The site on transcription elongation factor SPT4 from Kluyveromyces lactis posed a problem of mixed chemistry. Glutamates on its helices sat beside small hydrophobic patches and loops with exposed backbone, so a binder had to cover the nonpolar spots while compensating polar groups for the water they lost.

Target sequence: MSTDRACMLCGLVQSTAEFNRNGCPNCQSIFEEAGVSAVECTSPSFEGLVGMCKPSRSWVARWMSIDSYIPGMYAVKIDGRLPIEVTELLPHYKPRDGSQVD

Starting antibody Fv: VH: EVQLVQSGAEVKKPGSSVKVSCKASGGNFYREAFSWVRQAPGQGLEWMGGIRPIYGTGNYAQKFQGRVTITADESTSTAYMELSSLRSEDTAVYYCARVDGSTRVIDSWGQGTLVTVSS VL: NFMLTQPHSVSESPGKTVTISCTRSSGSIEDFNVYWYQQRPGSAPTTVIYRNDERPSGVPDRFSGSIDSSSNSASLTISGLKTEDEADYYCQSQDYDLNVRVFGGGTKLTVL

Modelled complex:
């Protein structure tokens, strides 16, 4: 059975198989521009799951900076570092590893 | 498009070291990834390790940890593999190979370098 | 770490279909993409399948790949066999968190 991972950029939780097959639905264009595989931009180590049915109307989604993303399960804290190729494209990137302001 | 040209065949004594070069052309060396794969006579392919030049450090198969060093020189677009403490079972053809960043497939191979370890 | 197990050899007649298996010893086949390489005698390998079932440009559509989670295996299928398909075939996979790659032992395909 496929294991779960969280996207280190948007927080979306999907199976590893789904990331391998289809990439990240929120971030795929960025990962393609950077020339990296989606699975490299994911982590098996995450916590604080939040289910989002309507992210555009959710206070929690706005607080997590995911209100424009697709509905799904999102991790609040994700351990790991995005590849350098990706972070070079994102001057305002803030890691989701709990190092940012509470 | 990416072309990989390796250094020539070598004959080495047990206990010595070999350093094989792999010059890349036709791509963006700094942002690519490279693997080293060997094949003993009549045997299958064996992954040794790899490097992404942008990160500057190699990663290695457990079997070779401590004996192999993989490096990259952006100024010459050349990757290197050095294997130390050579034994007769290290006699093999050594390939460098390019790994595509998005698909992670090995999609370009050097011509191979025969390293013969004999007394 | 994990191993990929392939049959040592397979053979089939021209025009027929052959399937080469690749069984993963640990970790789910669903989680780790499988790649297939063809190596003719005296030559470096070339890619025939990547990401389980995709073909590079220039590889005929008679080459196909699949995975089967129930047997934890991948398969390379070659239909309409031609004598030029006679070669060694290797599957390869990886562990993304350990950043390691592993090749199967290889399968010699003979076209009789």
């Amino acid at each position: 059975m496929s294991t779960d991972r969280a996207c280190m950029l948007c927080g979306l939780v999907q199976s590893t198989a789904e990331f391998n097959r289809n990439g990240c639905p929120n971030c795929q264009s960025i990962f393609e521009e950077a020339g990296v595989s989606a699975v490299e931009c994911t982590s098996p180590s995450f916590e604080g799951l939040v289910g989002m049915c309507k992210p555009s109307r959710s206070w929690v989604a706005r607080w997590m900076s995911i209100d424009s993303y697709i509905p799904g399960m999102y991790a609040v804290k994700i351990d790991g570092r995005l590849p350098i190729e990706v972070t070079e494209l994102l001057p305002h990137y803030k890691p989701r590893d709990g190092s940012q302001v509470d | 498009e990416v072309q990989l040209v390796q250094s020539g065949a070598e004959v080495k004594k047990p206990g010595s070291s070999v350093k094989v070069s792999c010059k890349a052309s036709g791509g963006n060396f700094y942002r690519e990834a490279f693997s080293w794969v060997r094949q003993a006579p009549g045997q299958g392919l064996e992954w040794m390790g790899g490097i992404r030049p942008i990160y500057g450090t190699g990663n290695y198969a457990q079997k070779f940890q401590g004996r192999v060093t993989i490096t990259a020189d952006e100024s010459t677009s050349t990757a290197y593999m050095e294997l130390s403490s050579l034994r007769s079972e290290d006699t093999a053809v050594y390939y460098c190979a390019r790994v595509d960043g998005s698909t992670r497939v090995i999609d370009s191979w050097g011509q191979g370098t025969l390293v013969t370890v004999s007394s | 770490n994990f191993m990929l197990t392939q049959p040592h050899s397979v053979s089939e007649s021209p025009g027929k279909t052959v399937t080469i298996s690749c069984t993963r010893s640990s970790g789910s086949i669903e989680d780790f993409n499988v790649y297939w390489y063809q190596q003719r005698p005296g030559s470096a390998p070339t890619t025939v399948i990547y990401r389980n079932d995709e073909r590079p440009s220039g590889v005929p559509d008679r080459f196909s790949g699949s995975i089967d989670s129930s047997s934890n295996s991948a398969s390379l299928t070659i239909s309409g066999l031609k004598t030029e398909d006679e070669a060694d075939y290797y599957c390869q996979s990886q562990d993304y968190d350990l950043n390691v790659r592993v090749f199967g032992g290889g399968t010699k395909l003979t076209v009789l």

Binder residues are marked HC (heavy chain) or LC (light chain) and numbered sequentially along each chain; unmarked residues are the target's. All structures and binding effects here were computed, and would need experiments to confirm them. Each variant was built on and compared with the reference, the best design up to that point.

Swapping in HC R31K/LC Y96V gave a binder predicted to bind much like the starting design. In CDR-H1, HC R31 had formed a salt bridge with target E88, whereas lysine only grazed E85 and E88. In CDR-L3, valine gave up the tyrosine's hydrogen bond and packing with N20 and lay against V39 and E40. Neither swap was kept.

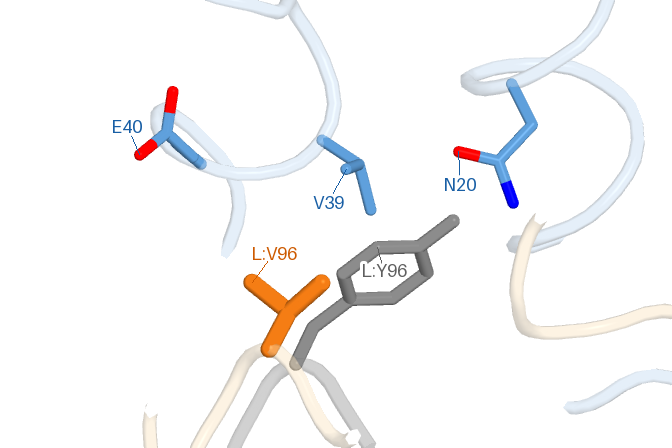
LC Y96V beside target N20, V39 and E40, with the old side chain in gray, the new one in orange and target residues in blue. The close-ups each come from a single predicted structure, whose polar contacts are dashed; the description keeps to bonds found in a majority of the models.

HC R104N/LC D97Y greatly weakened predicted binding. HC R104 in CDR-H3 had rested against S37 and E40 and paired with the E40 carboxylate, while LC D97 in CDR-L3 had paired with R5. The variant could not be placed reliably on the target. Removing charge partners from both chains was a plausible cause, but the blame could not be divided.

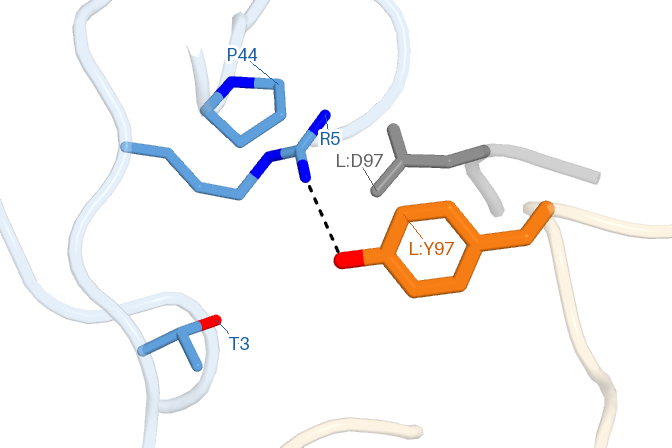
LC D97Y with target T3, R5 and P44.

What HC S102I/LC N33D did was boost predicted binding. HC S102 in CDR-H3 had only skimmed G35, V36 and S37, and isoleucine settled against G35. A glycine leaves its backbone open to a larger nonpolar neighbour, which may have helped. In CDR-L1, LC D33 touched N20 more lightly than the asparagine had. The swaps were not tested apart, and both entered the new reference.

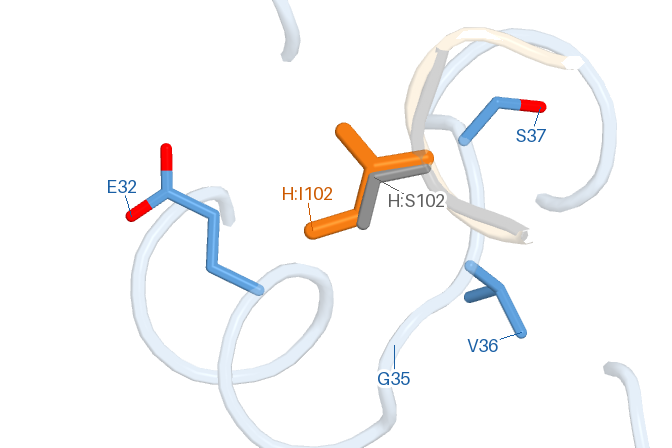
HC S102I with target E32, G35, V36 and S37.

Against the reference, the HC G101L variant lost on predicted affinity. This CDR-H3 position kept its backbone-to-backbone hydrogen bond with S37, but contacts shifted elsewhere. HC R52 lost its salt bridge to E40, HC I54 left E85 and LC E30 let go of S2, while LC D31 and LC D33 gained hydrogen bonds. Making room for a side chain may have displaced the Fv.

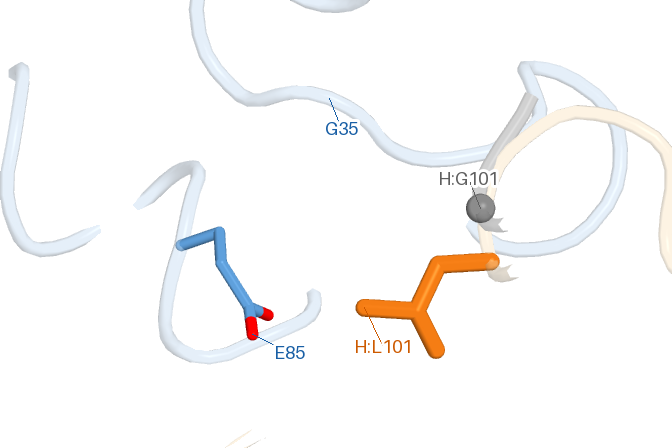
HC G101L with target G35 and E85.

For LC Y96S, the model expected binding to fall. The tyrosine had leaned on V39, which serine hardly reached. The salt bridge from HC R104 to E40 also went, as did the contacts of LC R51 with N20 and LC D97 with P44, although HC I102 gained packing against E32. The cost may have come from these wider changes.

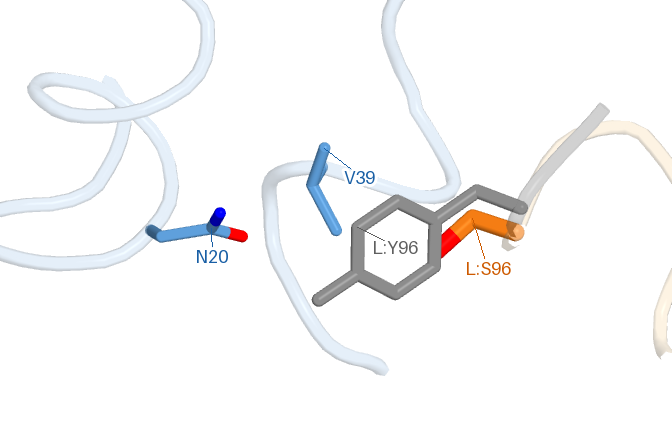
LC Y96S with target N20 and V39.

With LC Y96A swapped in, modelled binding ended up about level with the reference. Alanine made no lasting contact, but HC R31 and LC S28 found the backbones of A34 and M1 respectively, and HC I102 met E32. The ring therefore looked dispensable, and lost V39 packing alone could not explain the serine result. Tyrosine stayed in the reference.

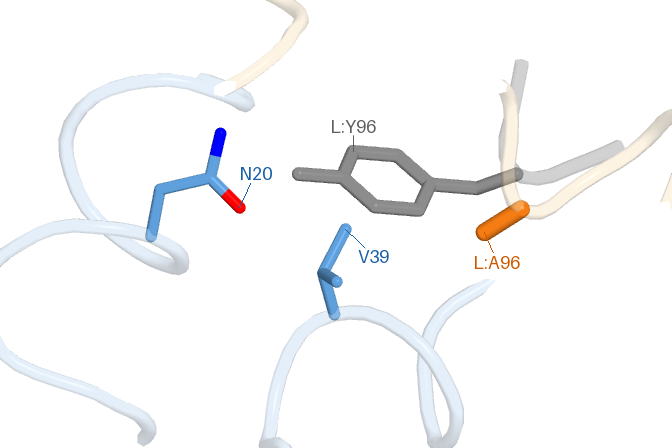
LC Y96A with target N20 and V39.

HC I102T/LC E30Q weakened computed binding. Threonine lay against both G35 and V36, and the glutamine in CDR-L1 kept the hydrogen bond to the S2 backbone while adding packing there. These contacts did not explain the drop. The pair made one position less hydrophobic and removed a negative charge at the other, and either could have mattered.

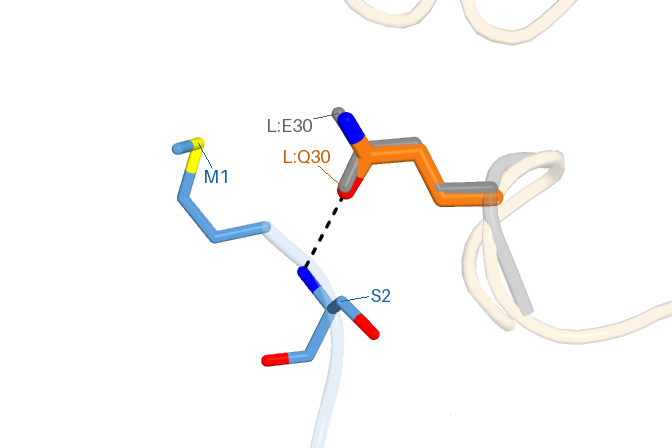
LC E30Q with target M1 and S2.

The effect of LC E30G was to reduce predicted binding. Glycine could not replace the glutamate's hydrogen bond to the S2 backbone and only brushed A17 and N20. LC D31 also lost its bond to the T3 backbone, and HC R104 lost E40. New packing by LC F32 and HC I102 apparently did not make up for this, suggesting that the glutamate helped seat CDR-L1 at the target's N-terminus.

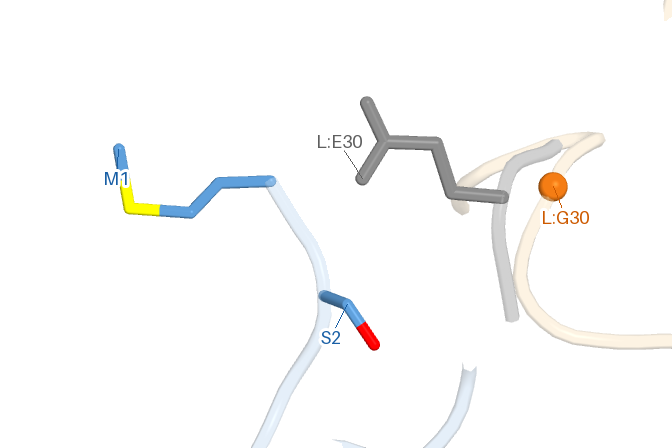
LC E30G with target M1 and S2.

Compared with the reference, the HC Y30R/HC Y55R variant won on predicted affinity. HC Y30 in CDR-H1 had made no stable contact, and arginine there reached E88 for a salt bridge. In CDR-H2, HC R55 traded the tyrosine's packing and backbone hydrogen bond at I84 for salt bridges with E40 and E85, plus packing against E85. HC R31 also gained the A34 backbone, and HC I102 gained E32. Long cationic side chains seemed to suit this cluster of glutamates, and both swaps were carried forward.

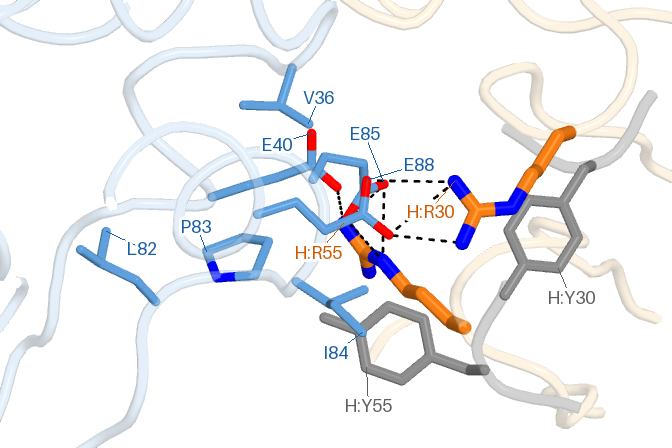
HC Y30R/HC Y55R with target residues including E40, I84, E85 and E88.

For HC I54H/LC F32N, binding was expected to hold. In CDR-H2, isoleucine had covered I84 and E85, while histidine lay against E85 and E88 and hydrogen-bonded to the latter. HC R31 lost its own E88 salt bridge and changed backbone partners, so gains and losses may have cancelled. The CDR-L1 swap removed only a faint touch on N20. The reference was unchanged.

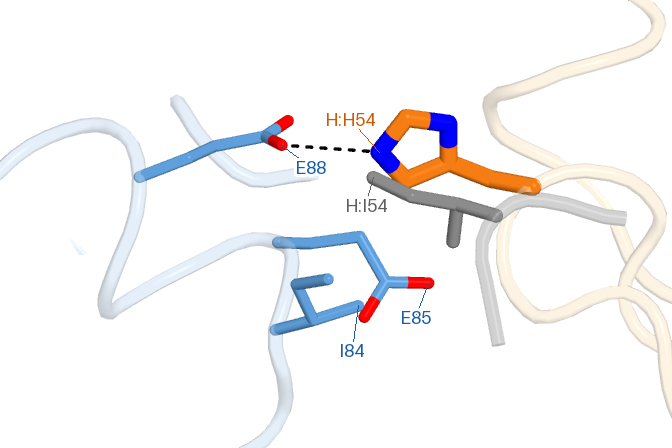
HC I54H with target I84, E85 and E88.

Swapping in HC R104H produced a binder computed to be about as strong as the reference. Histidine still sat against S37 and E40, with hydrogen bonds to both in place of the E40 salt bridge, and HC I102 picked up V36. The position did not appear to need a full positive charge. The swap was not adopted.

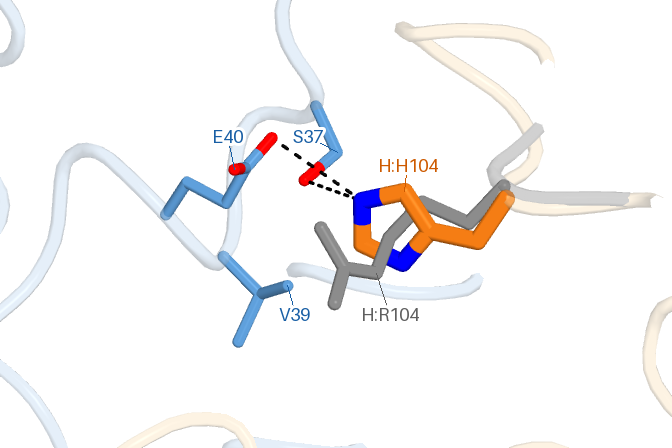
HC R104H with target S37, V39 and E40.

HC R55K/HC G101L sharply weakened modelled binding. Lysine held none of the arginine's contacts with E40 and E85. Leucine again kept the backbone bond to S37, but HC R30 lost E88 and HC R31 lost the backbones of A34 and E85. Since HC G101L had already been harmful alone, this result could not establish how lysine would fare by itself.

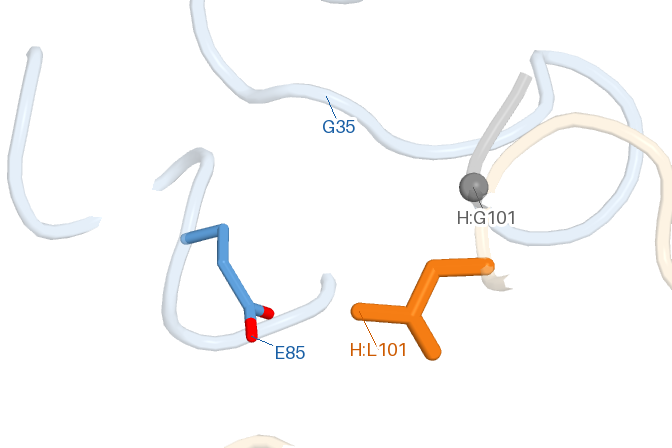
HC G101L with target G35 and E85.

What HC R31P/HC I102R did was lower predicted binding. HC R102 kept the packing against E32 and G35, adding a salt bridge to the first and a backbone bond to the second. Proline rested on A34 and G35 but could not supply the hydrogen bonds or E88 salt bridge of HC R31, and neighbouring HC R30 lost E88 too. The CDR-H1 losses may have outweighed the CDR-H3 gains, though neither swap was isolated.

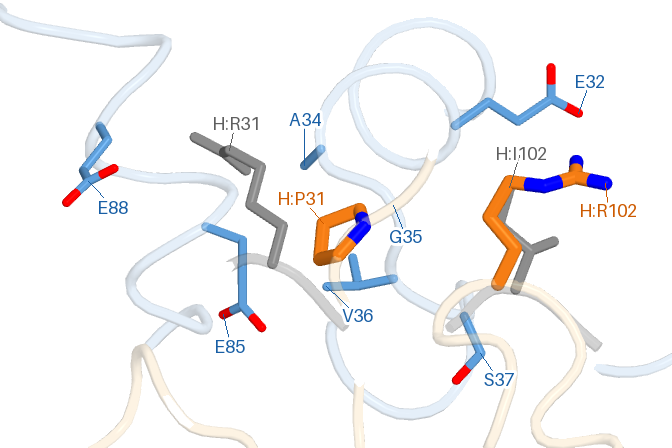
HC R31P/HC I102R with target residues including E32, A34, G35, E85 and E88.

Against the reference, the LC R51I variant roughly tied on predicted affinity. The CDR-L2 arginine had donated a hydrogen bond to the N20 backbone, and isoleucine found no steady partner. HC R104 meanwhile exchanged its E40 contacts for a hydrogen bond to S37. The CDR-L2 bond seemed to contribute little on balance, and the reference stood.

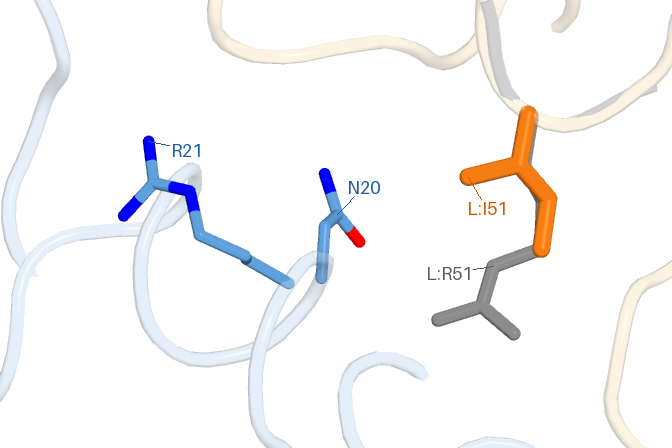
LC R51I with target N20 and R21.

For HC G101Y, the model expected binding to fall steeply. Tyrosine lay across G35 and V36 and bonded to the E32 backbone, but the main-chain hydrogen bond with S37 was gone. HC I102 also lost its packing against E32 and G35. As with leucine, the likely trouble was bulk where the loop needed to approach closely, and here the ring seemed to take its neighbour's place.

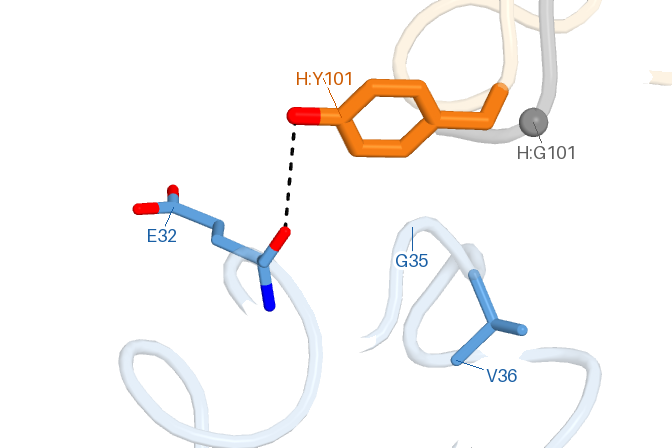
HC G101Y with target E32, G35 and V36.

With HC R104L swapped in, the design ended up a slightly stronger binder in the prediction. Leucine stayed against S37 and gave up both the packing and the salt bridge with E40, so the contacts offered no clear reason for the gain. With HC R52 and HC R55 available to pair with E40, another arginine may have been redundant. Leucine was carried into the reference.

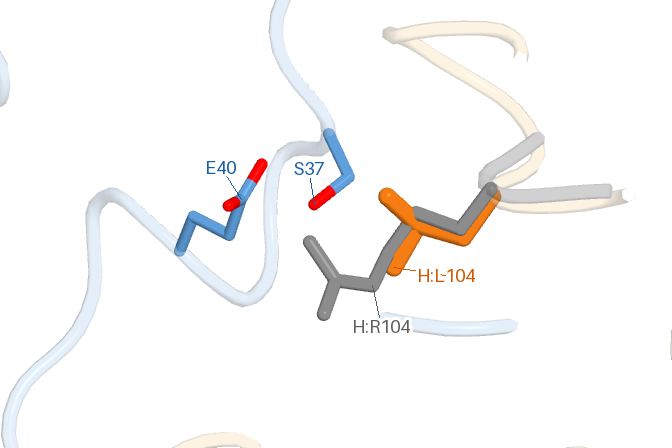
HC R104L with target S37 and E40.

HC R55S left predicted binding essentially unchanged. Serine only grazed I84, the arginine's salt bridges to E40 and E85 disappeared, and HC R52 lost E40 as well. New packing of HC R31 against E85 and HC L104 against E40 may have compensated. This hinted that HC R30 mattered more in the earlier double arginine swap, without proving it. The reference kept HC R55.

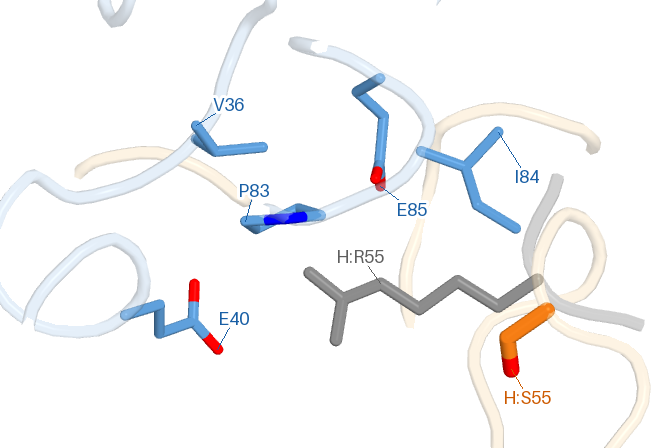
HC R55S with target V36, E40, P83, I84 and E85.

The effect of HC R31F/HC R55D was a large drop in computed binding. Phenylalanine made only glancing contact with E85, losing the arginine's backbone hydrogen bonds and E88 salt bridge. Aspartate rested on I84, placing a negative charge where arginine had paired with E40 and E85, and HC R52 lost E40. Because serine had been tolerated there, charge repulsion, the CDR-H1 change or both were likelier causes than the absence of HC R55 alone.

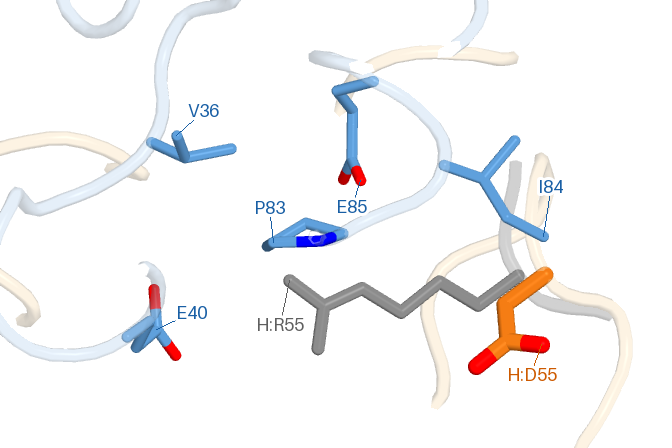
HC R55D with target V36, E40, P83, I84 and E85.

Set against the reference, the HC I102A/LC R101E variant came out about even on predicted affinity. Alanine only skimmed G35, V36 and S37, where isoleucine had covered E32 and G35. The CDR-L3 position had no stable target contact with either charge, though LC Y96 lost its packing against N20. The contacts did not explain the tie, which cautioned against crediting isoleucine alone for the earlier gain. Neither swap was kept.

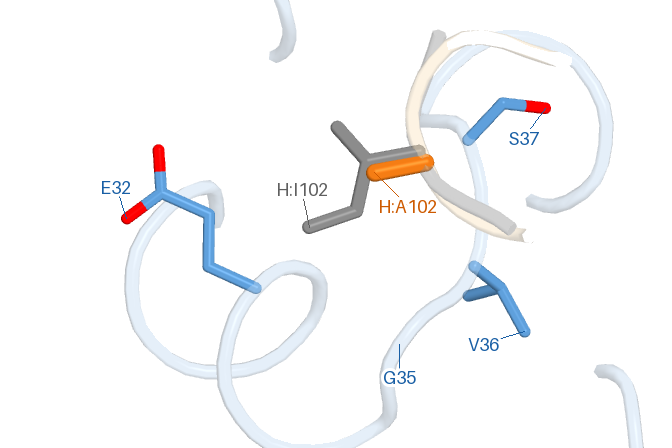
HC I102A with target E32, G35, V36 and S37.

The best design overall carried HC Y30R/HC Y55R/HC S102I/HC R104L/LC N33D. It was predicted to bind far better than the start, with moderate confidence in the modelled interface.

Final sequence: VH: EVQLVQSGAEVKKPGSSVKVSCKASGGNFRREAFSWVRQAPGQGLEWMGGIRPIRGTGNYAQKFQGRVTITADESTSTAYMELSSLRSEDTAVYYCARVDGITLVIDSWGQGTLVTVSS VL: NFMLTQPHSVSESPGKTVTISCTRSSGSIEDFDVYWYQQRPGSAPTTVIYRNDERPSGVPDRFSGSIDSSSNSASLTISGLKTEDEADYYCQSQDYDLNVRVFGGGTKLTVL

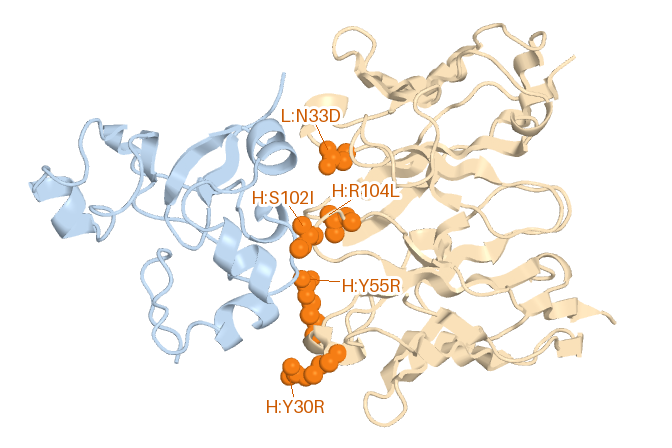
The whole final complex, with the target in pale blue, the binder in pale orange and the side chains that differ from the start as orange spheres.

Overall, the predictions favored a positively charged CDR-H1 and CDR-H2 facing the target's glutamates. HC R30 and HC R31 paired with E88, HC R52 and HC R55 paired with E40 and E85, and HC I54 covered I84 and E85. Serine could stand in at HC 55. In CDR-H3 they favored glycine at HC 101, with its backbone bonded to S37. Nearby, HC I102 and HC L104 supplied nonpolar packing, although the need for isoleucine was uncertain and leucine led arginine only slightly.

On the light chain, the favored design held the target's N-terminal stretch with acidic side chains: LC E30 and LC D31 around S2 and T3, and LC D97 at R5. LC R51 and LC Y96 were more negotiable, though serine at LC 96 fared worse. The clearest things to avoid were bulk at HC 101 and glycine at LC 30. On the weaker evidence of paired swaps, the predictions also argued against proline or phenylalanine at HC 31, an acid at HC 55, and removing the charges of HC R104 and LC D97 together.